# Design review: a nanobody against a Cohnella SbsA Ig-like domain-containing protein

The target was an SbsA Ig-like domain-containing protein from Cohnella, possibly a single domain of it. All structures and binding effects described here came from computation, not experiment.

Target sequence: MVANWDEWIKETNPQPDATDVPVDTLVSIIFHQDINRHTLNTRNILILDGSHGGTLISNRFLYRYDSDLKTLFIYLKDDADRFKPNNKIEIIVTGRISNYKNVKMGIPFHLIFTTR

Starting nanobody: QLQLVESGGGLVQAGGSLRLSCTASGSTYNMGWFRQGPGKEREFVASISRSGRRIYYADSVKGRFTISRDNAKNTLYLQMNSLKSEDTAVYYCAADPADDEELLDFHWGKGTRVTVSS

The predicted pose of the binder on its target:
């Protein structure tokens, strides 16, 4: 699914539009190319809880990137609240992220899933 | 600089068990295990948060491997049961040295080799 619409995003966990996702799932995003790791931050990767009008919850997570795997891991902080159950979660990879040559992605990618 | 030293690797028959350890030279935040099998890319195995409340496993090891840590000893463990030939790999310890929300670099150990014979 992801590879069909985006030259930058290869694969995600959860898959786009997944349902019945555990409230403490480990989110990962695999890119087709190496990303400038300094652009993978809470200003450029937004995490929204869709209940109550779309609350920004990015500050609950730590972002870690492995350039060999071209994978961003999004870890829930030890003391942070998990995703709410039965809720729509949206992760926006903004177009402000850049590859290793500092070319911006430009067009945002939206990962949406529903928790169990 | 944070240093991570893995131990406990070795040769084991399929169906057997091994326990890996990783001792950190200082306190750590999140810790985890990755592995790289012959001719394969390094892959995620398991991770554990500082408190132990956030534990994640790759699907391939879930139910067979157990990650744990002892913060008083700065030591991470991986109990590997029901080992399969597919588990043959160099196992790397990874750790965050701080809770900085914008740090992106893992610190890595040198790895410990696990060989599962049929």
């Amino acid at each position: 699914m992801v590879a069909n619409w985006d030259e930058w995003i290869k694969e995600t966990n959860p898959q786009p539009d997944a349902t019945d996702v555990p409230v403490d799932t480990l989110v990962s995003i695999i890119f087709h190319q190496d990303i400038n790791r300094h652009t993978l931050n809470t200003r450029n990767i937004l995490i929204l809880d869709g209940s109550h009008g779309g609350t920004l919850i990015s500050n609950r997570f730590l972002y870690r990137y492995d350039s060999d795997l071209k994978t961003l891991f999004i870890y829930l902080k030890d003391d942070a609240d998990r995703f709410k159950p039965n809720n729509k979660i949206e992760i926006i990879v903004t177009g402000r992220i850049s590859n290793y040559k500092n070319v911006k992605m430009g067009i945002p990618f939206h990962l949406i899933f529903t928790t169990r | 600089q944070l240093q991570l030293v893995e131990s406990g690797g070795g040769l084991v028959q399929a169906g057997g068990s091994l326990r890996l350890s990783c001792t950190a030279s200082g306190s750590t935040y999140n810790m985890g295990w990755f592995r790289q099998g012959p001719g394969k890319e390094r892959e995620f195995v398991a991770s554990i948060s500082r408190s132990g409340r956030r534990i994640y496993y790759a699907d391939s090891v879930k139910g067979r491997f157990t990650i744990s840590r002892d913060n008083a000893k700065n030591t991470l463990y991986l109990q590997m049961n029901s080992l399969k030939s597919e588990d043959t790999a160099v196992y790397y310890c990874a750790a965050d040295p701080a809770d900085d929300e914008e740090l992106l670099d893992f610190h890595w150990g040198k790895g410990t080799r696990v060989t599962v014979s049929s």

Residues are numbered sequentially along each chain, not by an antibody scheme.

The starting binder laid its CDR3 loop along the target strand carrying L62, Y63 and R64. Binder residues D96, E101 and D105 formed salt bridges with target R64, K77 and R37, respectively. CDR2 met the target loop around D78, while binder F44 and Y56 rested on target L26. Each candidate was made from the best design so far, called the parent sequence.

## CDR2 and the target's D78 loop

The first candidate changed S to H at position 49, where serine hydrogen-bonded to target D78. Scoring against the target placed it far below the parent sequence in predicted binding. No reliable pose emerged, so crowding by the larger ring was only a possible explanation.

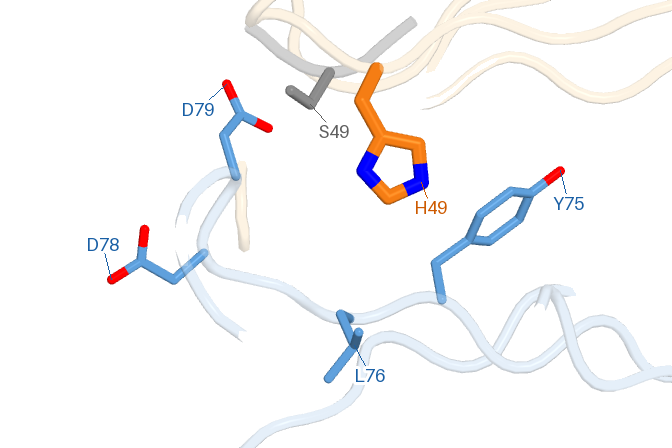
S to H at position 49 near target Y75, L76, D78 and D79, with the old side chain gray, the new one orange and target residues blue. Dashes in these pictures mark polar contacts in a single prediction; the discussion ignores those that don't recur across predictions.

The next combined R to Y at position 53 with E to K at position 101. The arginine grazed target D78 and D79, while the glutamate lay against target L62 and paired with K77. With both introduced, binding was predicted to weaken greatly. The complex could not be modelled confidently. Placing lysine near target K77 may have been repulsive, but neither mutation was tested alone.

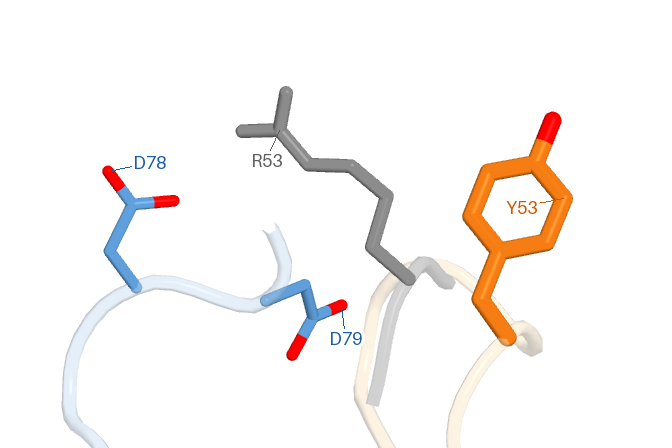
R to Y at position 53, beside target D78 and D79.

## CDR3 along the target's Y63 strand

L to G at position 104 removed a side chain that rested on target R37 and Y63. Judged against the parent sequence, it conferred improved predicted binding and was carried forward. Binder G104 and E102 both gained backbone-to-backbone hydrogen bonds with target Y63, and the backbone of binder E101 bonded to target R64. Losing the leucine probably let the loop settle closer to the strand.

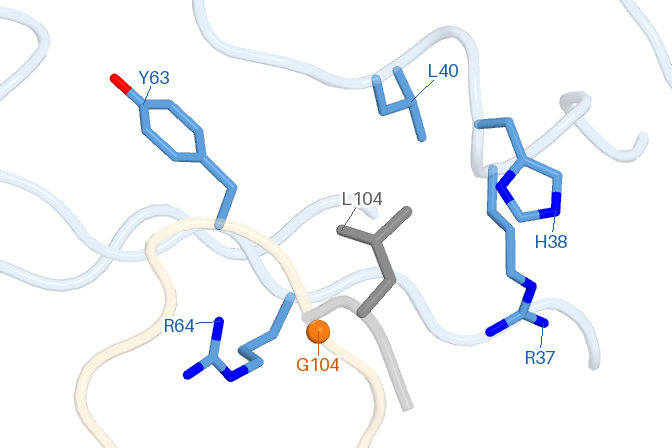
L to G at position 104, with target R37, H38, L40, Y63 and R64.

E to G at position 102 replaced a residue that touched target T42 and Y63 and bonded through its backbone to Y63 and R64. As a result, computed affinity decreased. The glycine only brushed the strand, and binder E101 lost its bond to target R64. Added flexibility may have loosened the backbone pairing.

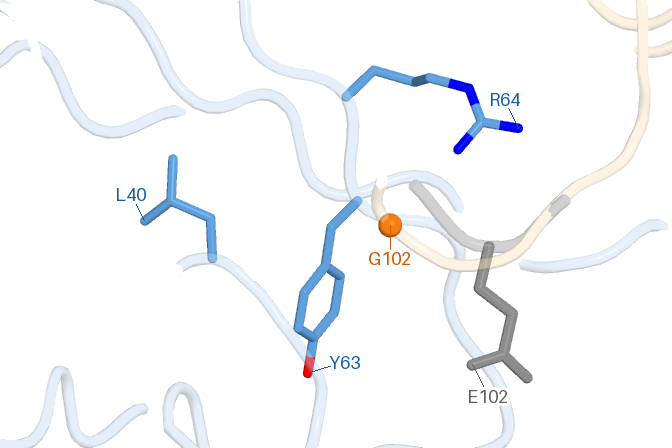
E to G at position 102, with the old binder laid onto the new pose beside target L40, Y63 and R64.

E to W at position 101 altered a residue whose backbone now bonded to target R64. On a quick pass, it seemed to hurt predicted binding badly. There was no trustworthy pose to show whether added bulk or lost charge was responsible.

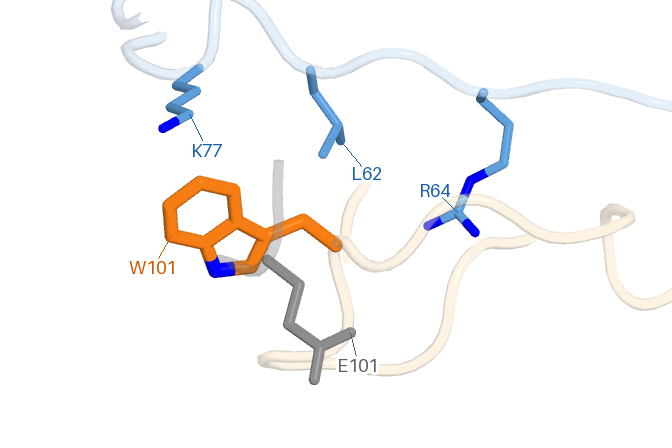
E to W at position 101, near target L62, R64 and K77.

## The target loops flanking the sheet

One candidate paired R to N at position 54 with L to F at position 103. The arginine bonded to the backbone of target K77, D78 and A80 but sat near the like-charged R82; the leucine touched target Y63. Scoring placed the pair above the parent sequence in predicted binding, and both were kept.

Binder F103 spread across target L40, N41, T42 and Y63. Binder N54 made little contact, while its neighbour R53 took up bonds to target A80 and R82, itself approaching the latter's positive charge. Broader aromatic packing and a rearranged CDR2 were both plausible contributors, and their shares could not be separated.

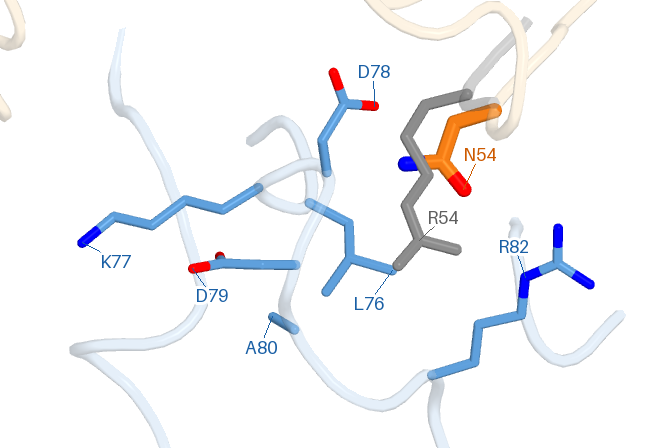
R to N at position 54, with target L76 through A80 and R82.

S to W at position 47 enlarged a residue that scarcely reached target Y75. With this mutation in the binder, binding was expected to weaken. The tryptophan contacted target L26 and Y75, but binder E102 lost its packing against target Y63. Filling this space may have disturbed the seating of CDR3.

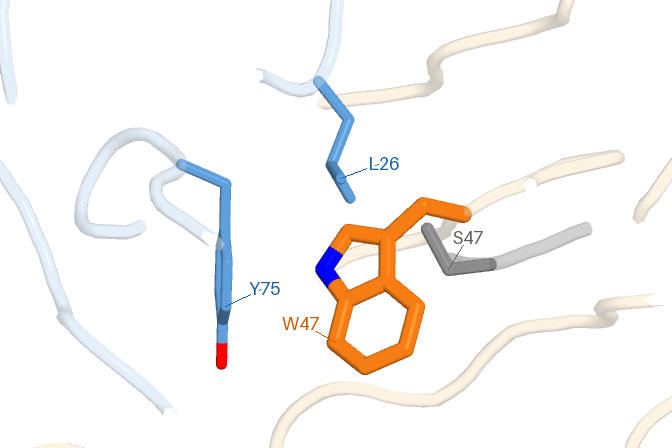
S to W at position 47, beside target L26 and Y75.

Y to L at position 56 replaced a ring lying on target T25 and L26. Judged against the parent sequence, it diminished predicted binding. Leucine touched both residues and target D24 too, but binder F34 lost contact with target L69, and binder R50 lost its backbone bond to target D78. The tyrosine may have helped orient the wider binding face.

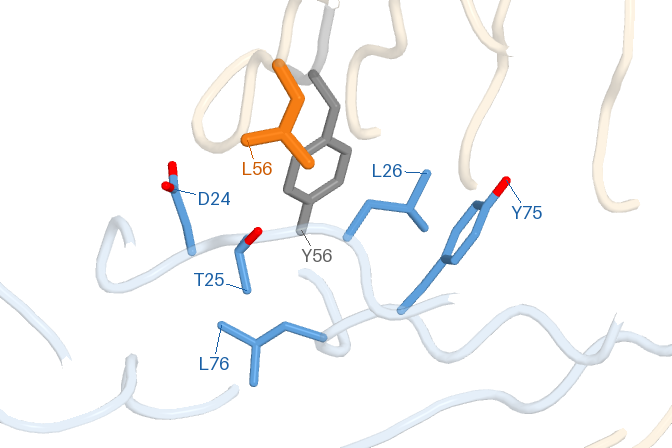
Y to L at position 56, with target D24, T25, L26, Y75 and L76.

## The end of CDR3, near target R37 and R64

F to I at position 106 exchanged a ring that contacted target R64, F73 and Y75. As a result, predicted affinity increased, and this candidate became the parent sequence. Isoleucine kept contact with target R64 and F73, while binder S51 gained packing against target D78. A more compact side chain may have fitted the sheet better, though the contacts did not clearly explain the gain.

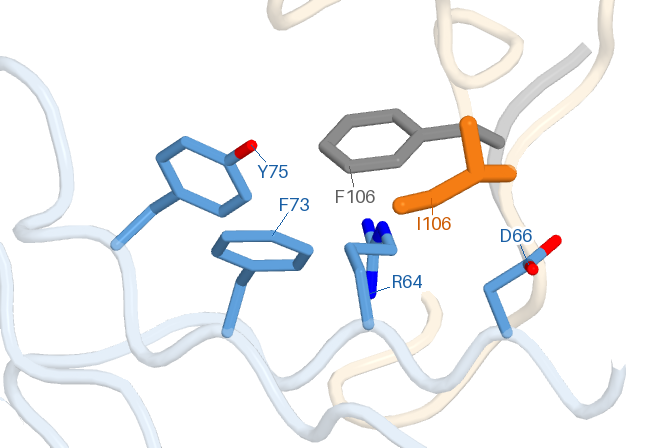
F to I at position 106, among target R64, D66, F73 and Y75.

D to L at position 105 replaced the salt-bridge partner of target R37. At first look, this seemed to hurt modelled binding. Leucine lay against target R37 and Y65, and binder F103 shifted away from target N41 and T42. The new packing apparently did not repay the lost charge pair and displaced ring.

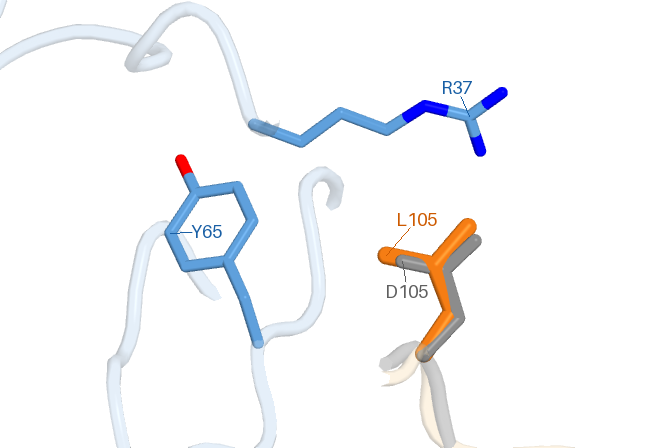
D to L at position 105, beside target R37 and Y65.

I to Y at position 106 put a ring where isoleucine touched target R64 and F73. Its predicted binding fell far below that of the parent sequence. Tyrosine instead packed against and hydrogen-bonded to target Y75, while binder Y29, N30 and S51 lost packing contacts. As phenylalanine also trailed isoleucine, this site probably accommodated large rings poorly.

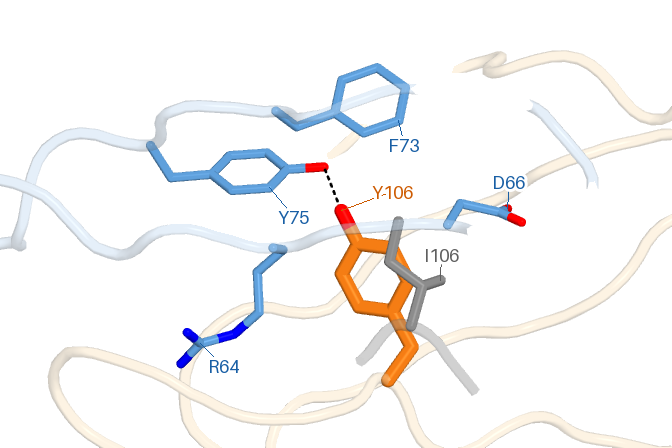
I to Y at position 106, with target R64, D66, F73 and Y75.

## Hydrogen bonds and charge pairs in CDR2 and CDR3

S to P at position 51 changed a residue that bonded to target D78 through both backbone and side chain. With proline introduced, binding was predicted to weaken sharply. It merely rested on target D79. Proline has neither a hydroxyl nor a backbone amide hydrogen, which likely explained the loss.

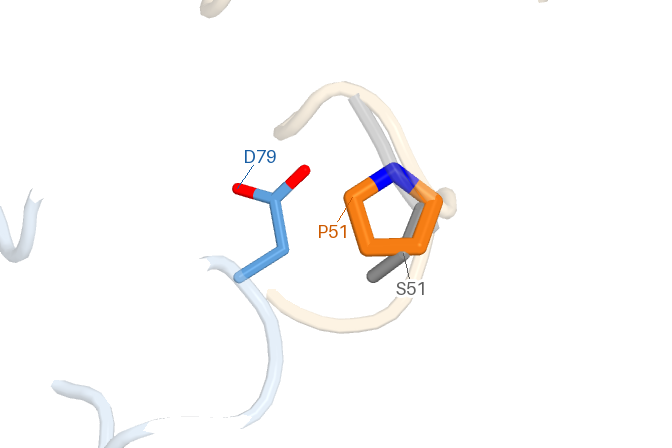
S to P at position 51, with the old binder laid onto the new pose near target D79.

E to P at position 101 came together with F to Y at position 103. The glutamate's backbone bonded to target R64, and the phenylalanine covered target L40, N41, T42 and Y63. Against the parent sequence, the pair conferred much poorer predicted binding. Proline hardly touched the strand, tyrosine moved to target H38, and binder E102 and G104 lost their backbone pairing with target Y63. CDR3 appeared to have slipped, and either mutation could have contributed.

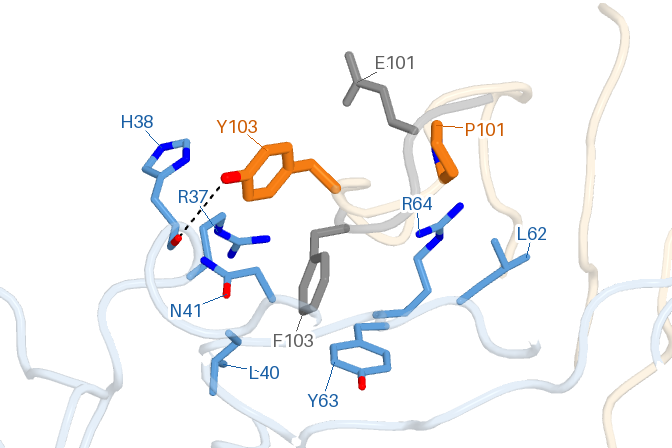
E to P at position 101 and F to Y at position 103, near target H38, L40, N41, Y63 and R64.

N to S at position 54 shortened a side chain that by now bonded to the backbone of target L76. As a result, computed affinity dropped steeply. Serine made only glancing contacts, and binder S49 and S51 switched their hydrogen bonds from target D78 to D79. Asparagine and arginine could both reach this loop's backbone; serine was perhaps too short to hold it in register.

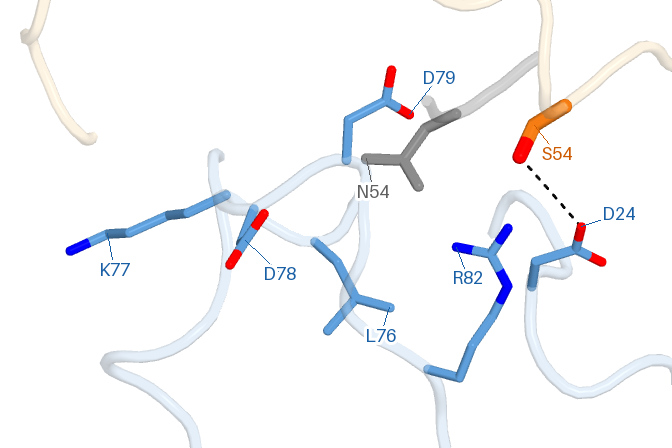
N to S at position 54, with target D24, L76 through D79 and R82.

Another candidate joined N to V at position 30 with D to Y at position 96. The asparagine touched target Y75, and the aspartate formed a salt bridge with target R64. On a quick pass, the pair seemed to hurt predicted binding. Valine preserved its contact, while tyrosine lay against target R64 and bonded to Y75. The missing salt bridge was a likely cost, though it was not isolated.

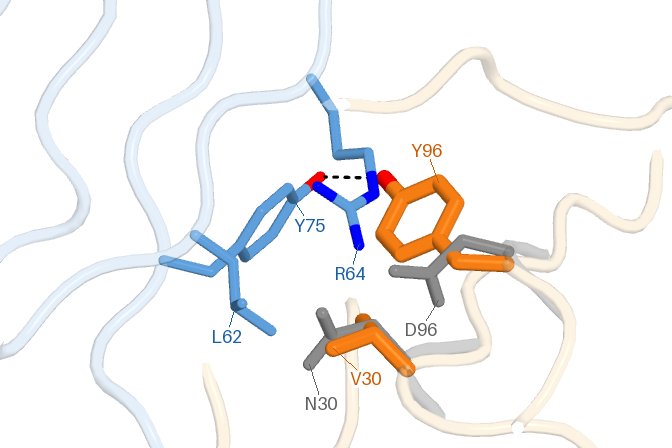
N to V at position 30 and D to Y at position 96, beside target L62, R64 and Y75.

D to A at position 96 and E to I at position 101 changed two partners of target R64, one salt-bridged and one backbone-bonded. Scoring put the candidate's predicted binding far below the parent sequence. Alanine still touched target R64 and isoleucine kept the backbone bond, but the salt bridge was gone. Removing both acids probably suited this basic patch poorly.

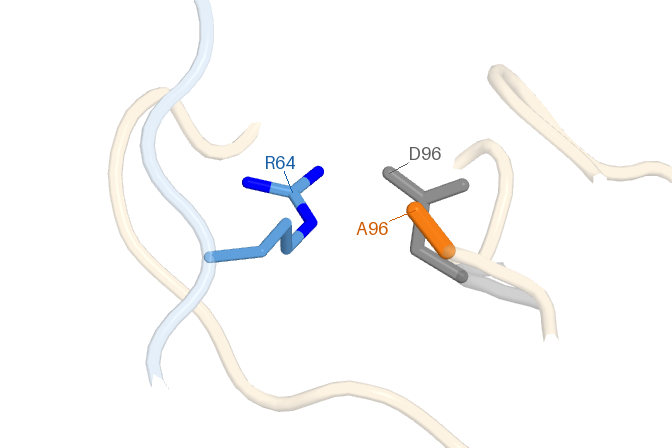
D to A at position 96, beside target R64.

## Contacts at the target's L26 and N41 loops

Y to W at position 56 enlarged a ring that now covered target D24, T25 and L26. With tryptophan in place, binding was expected to weaken. It bonded to the backbone of target D24 and stayed on L26 but left T25, and binder N54 lost its bond to target L76. Since leucine also fell short, tyrosine's particular shape seemed to matter.

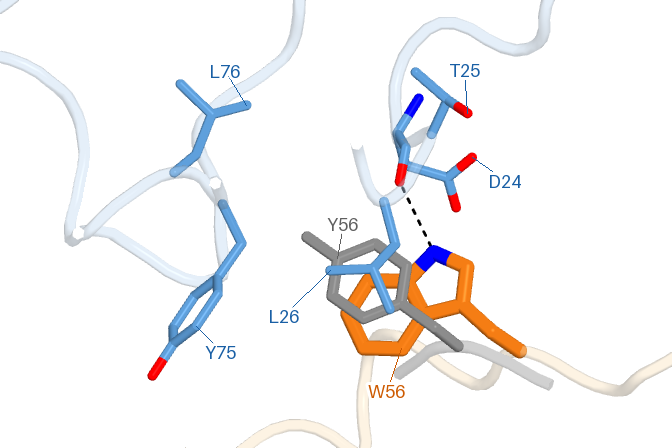
Y to W at position 56, with target D24, T25, L26, Y75 and L76.

F to Y at position 103, this time alone, added a hydroxyl to the ring lying on target L40, N41, T42 and Y63. Judged against the parent sequence, it greatly diminished predicted binding. Tyrosine retained only target N41 and Y63, and binder E102 lost its backbone bond to target R64. The site probably lacked room or a partner for the hydroxyl.

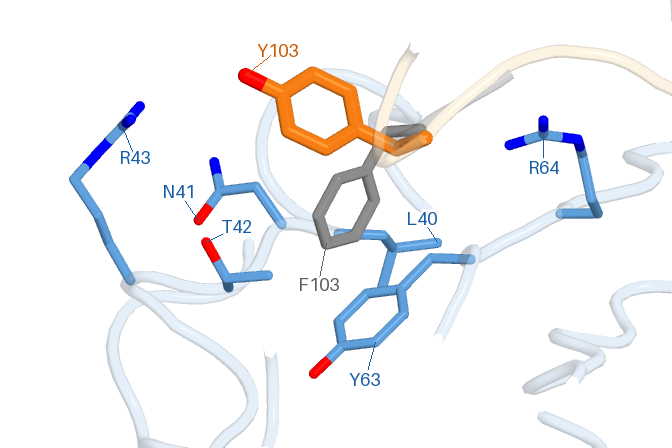
F to Y at position 103, with target L40 through R43, Y63 and R64.

S to R at position 51 was then combined with F to Y at position 103, replacing the serine bonded to target D78 and the same ring at target L40, N41, T42 and Y63. As a result, predicted affinity decreased. Tyrosine again lost part of the packing, while arginine kept the backbone bond to target D78 and added a salt bridge with D79. The drop was smaller than with tyrosine alone, suggesting partial compensation, but arginine was never tested by itself.

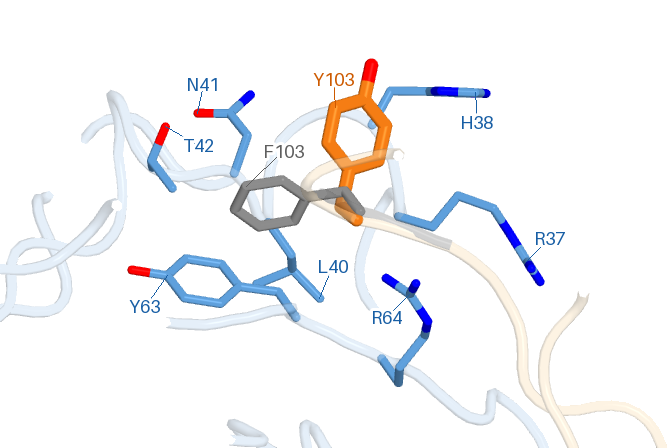
F to Y at position 103, near target R37, H38, L40, N41, T42, Y63 and R64.

## The interface as a whole

The best design carried R to N at position 54, L to F at position 103, L to G at position 104 and F to I at position 106. It was predicted to bind far better than the start, with a confidently modelled interface.

Final sequence: QLQLVESGGGLVQAGGSLRLSCTASGSTYNMGWFRQGPGKEREFVASISRSGRNIYYADSVKGRFTISRDNAKNTLYLQMNSLKSEDTAVYYCAADPADDEEFGDIHWGKGTRVTVSS

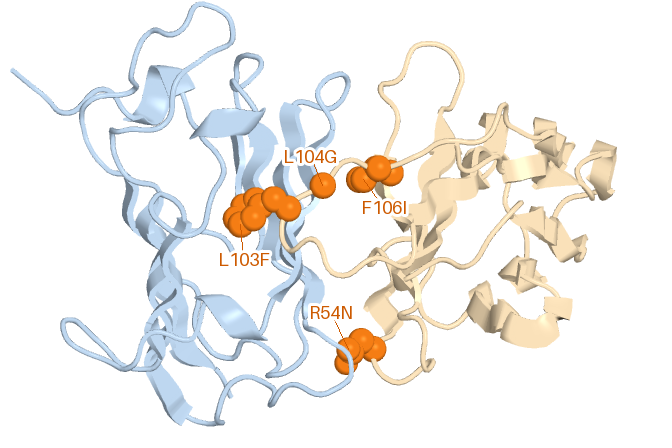
The final complex, with the target pale blue, the binder pale orange and side chains that differ from the start as orange spheres.

The predictions favored a CDR3 whose backbone paired with target Y63 and Y65, with glycine at binder position 104 and glutamates retained at 101 and 102. Around that pairing they preferred phenylalanine at 103, a compact hydrophobic residue at 106, and acids facing target R37 and R64 at binder positions 105 and 96, although 96 was only varied alongside other mutations. In CDR2, they favored serine at 49 and a backbone hydrogen-bond donor at 51 for target D78, asparagine at 54 to reach that loop's backbone, and tyrosine at 56 over target D24 to L26.

They argued against bulky rings at binder positions 47, 49 and 101, proline at 51, serine at 54, glycine at 102, tyrosine at 103 or 106, and trading salt bridges for hydrophobic packing. Extra local contact tended to be a poor bargain in these models when it disturbed the fit elsewhere.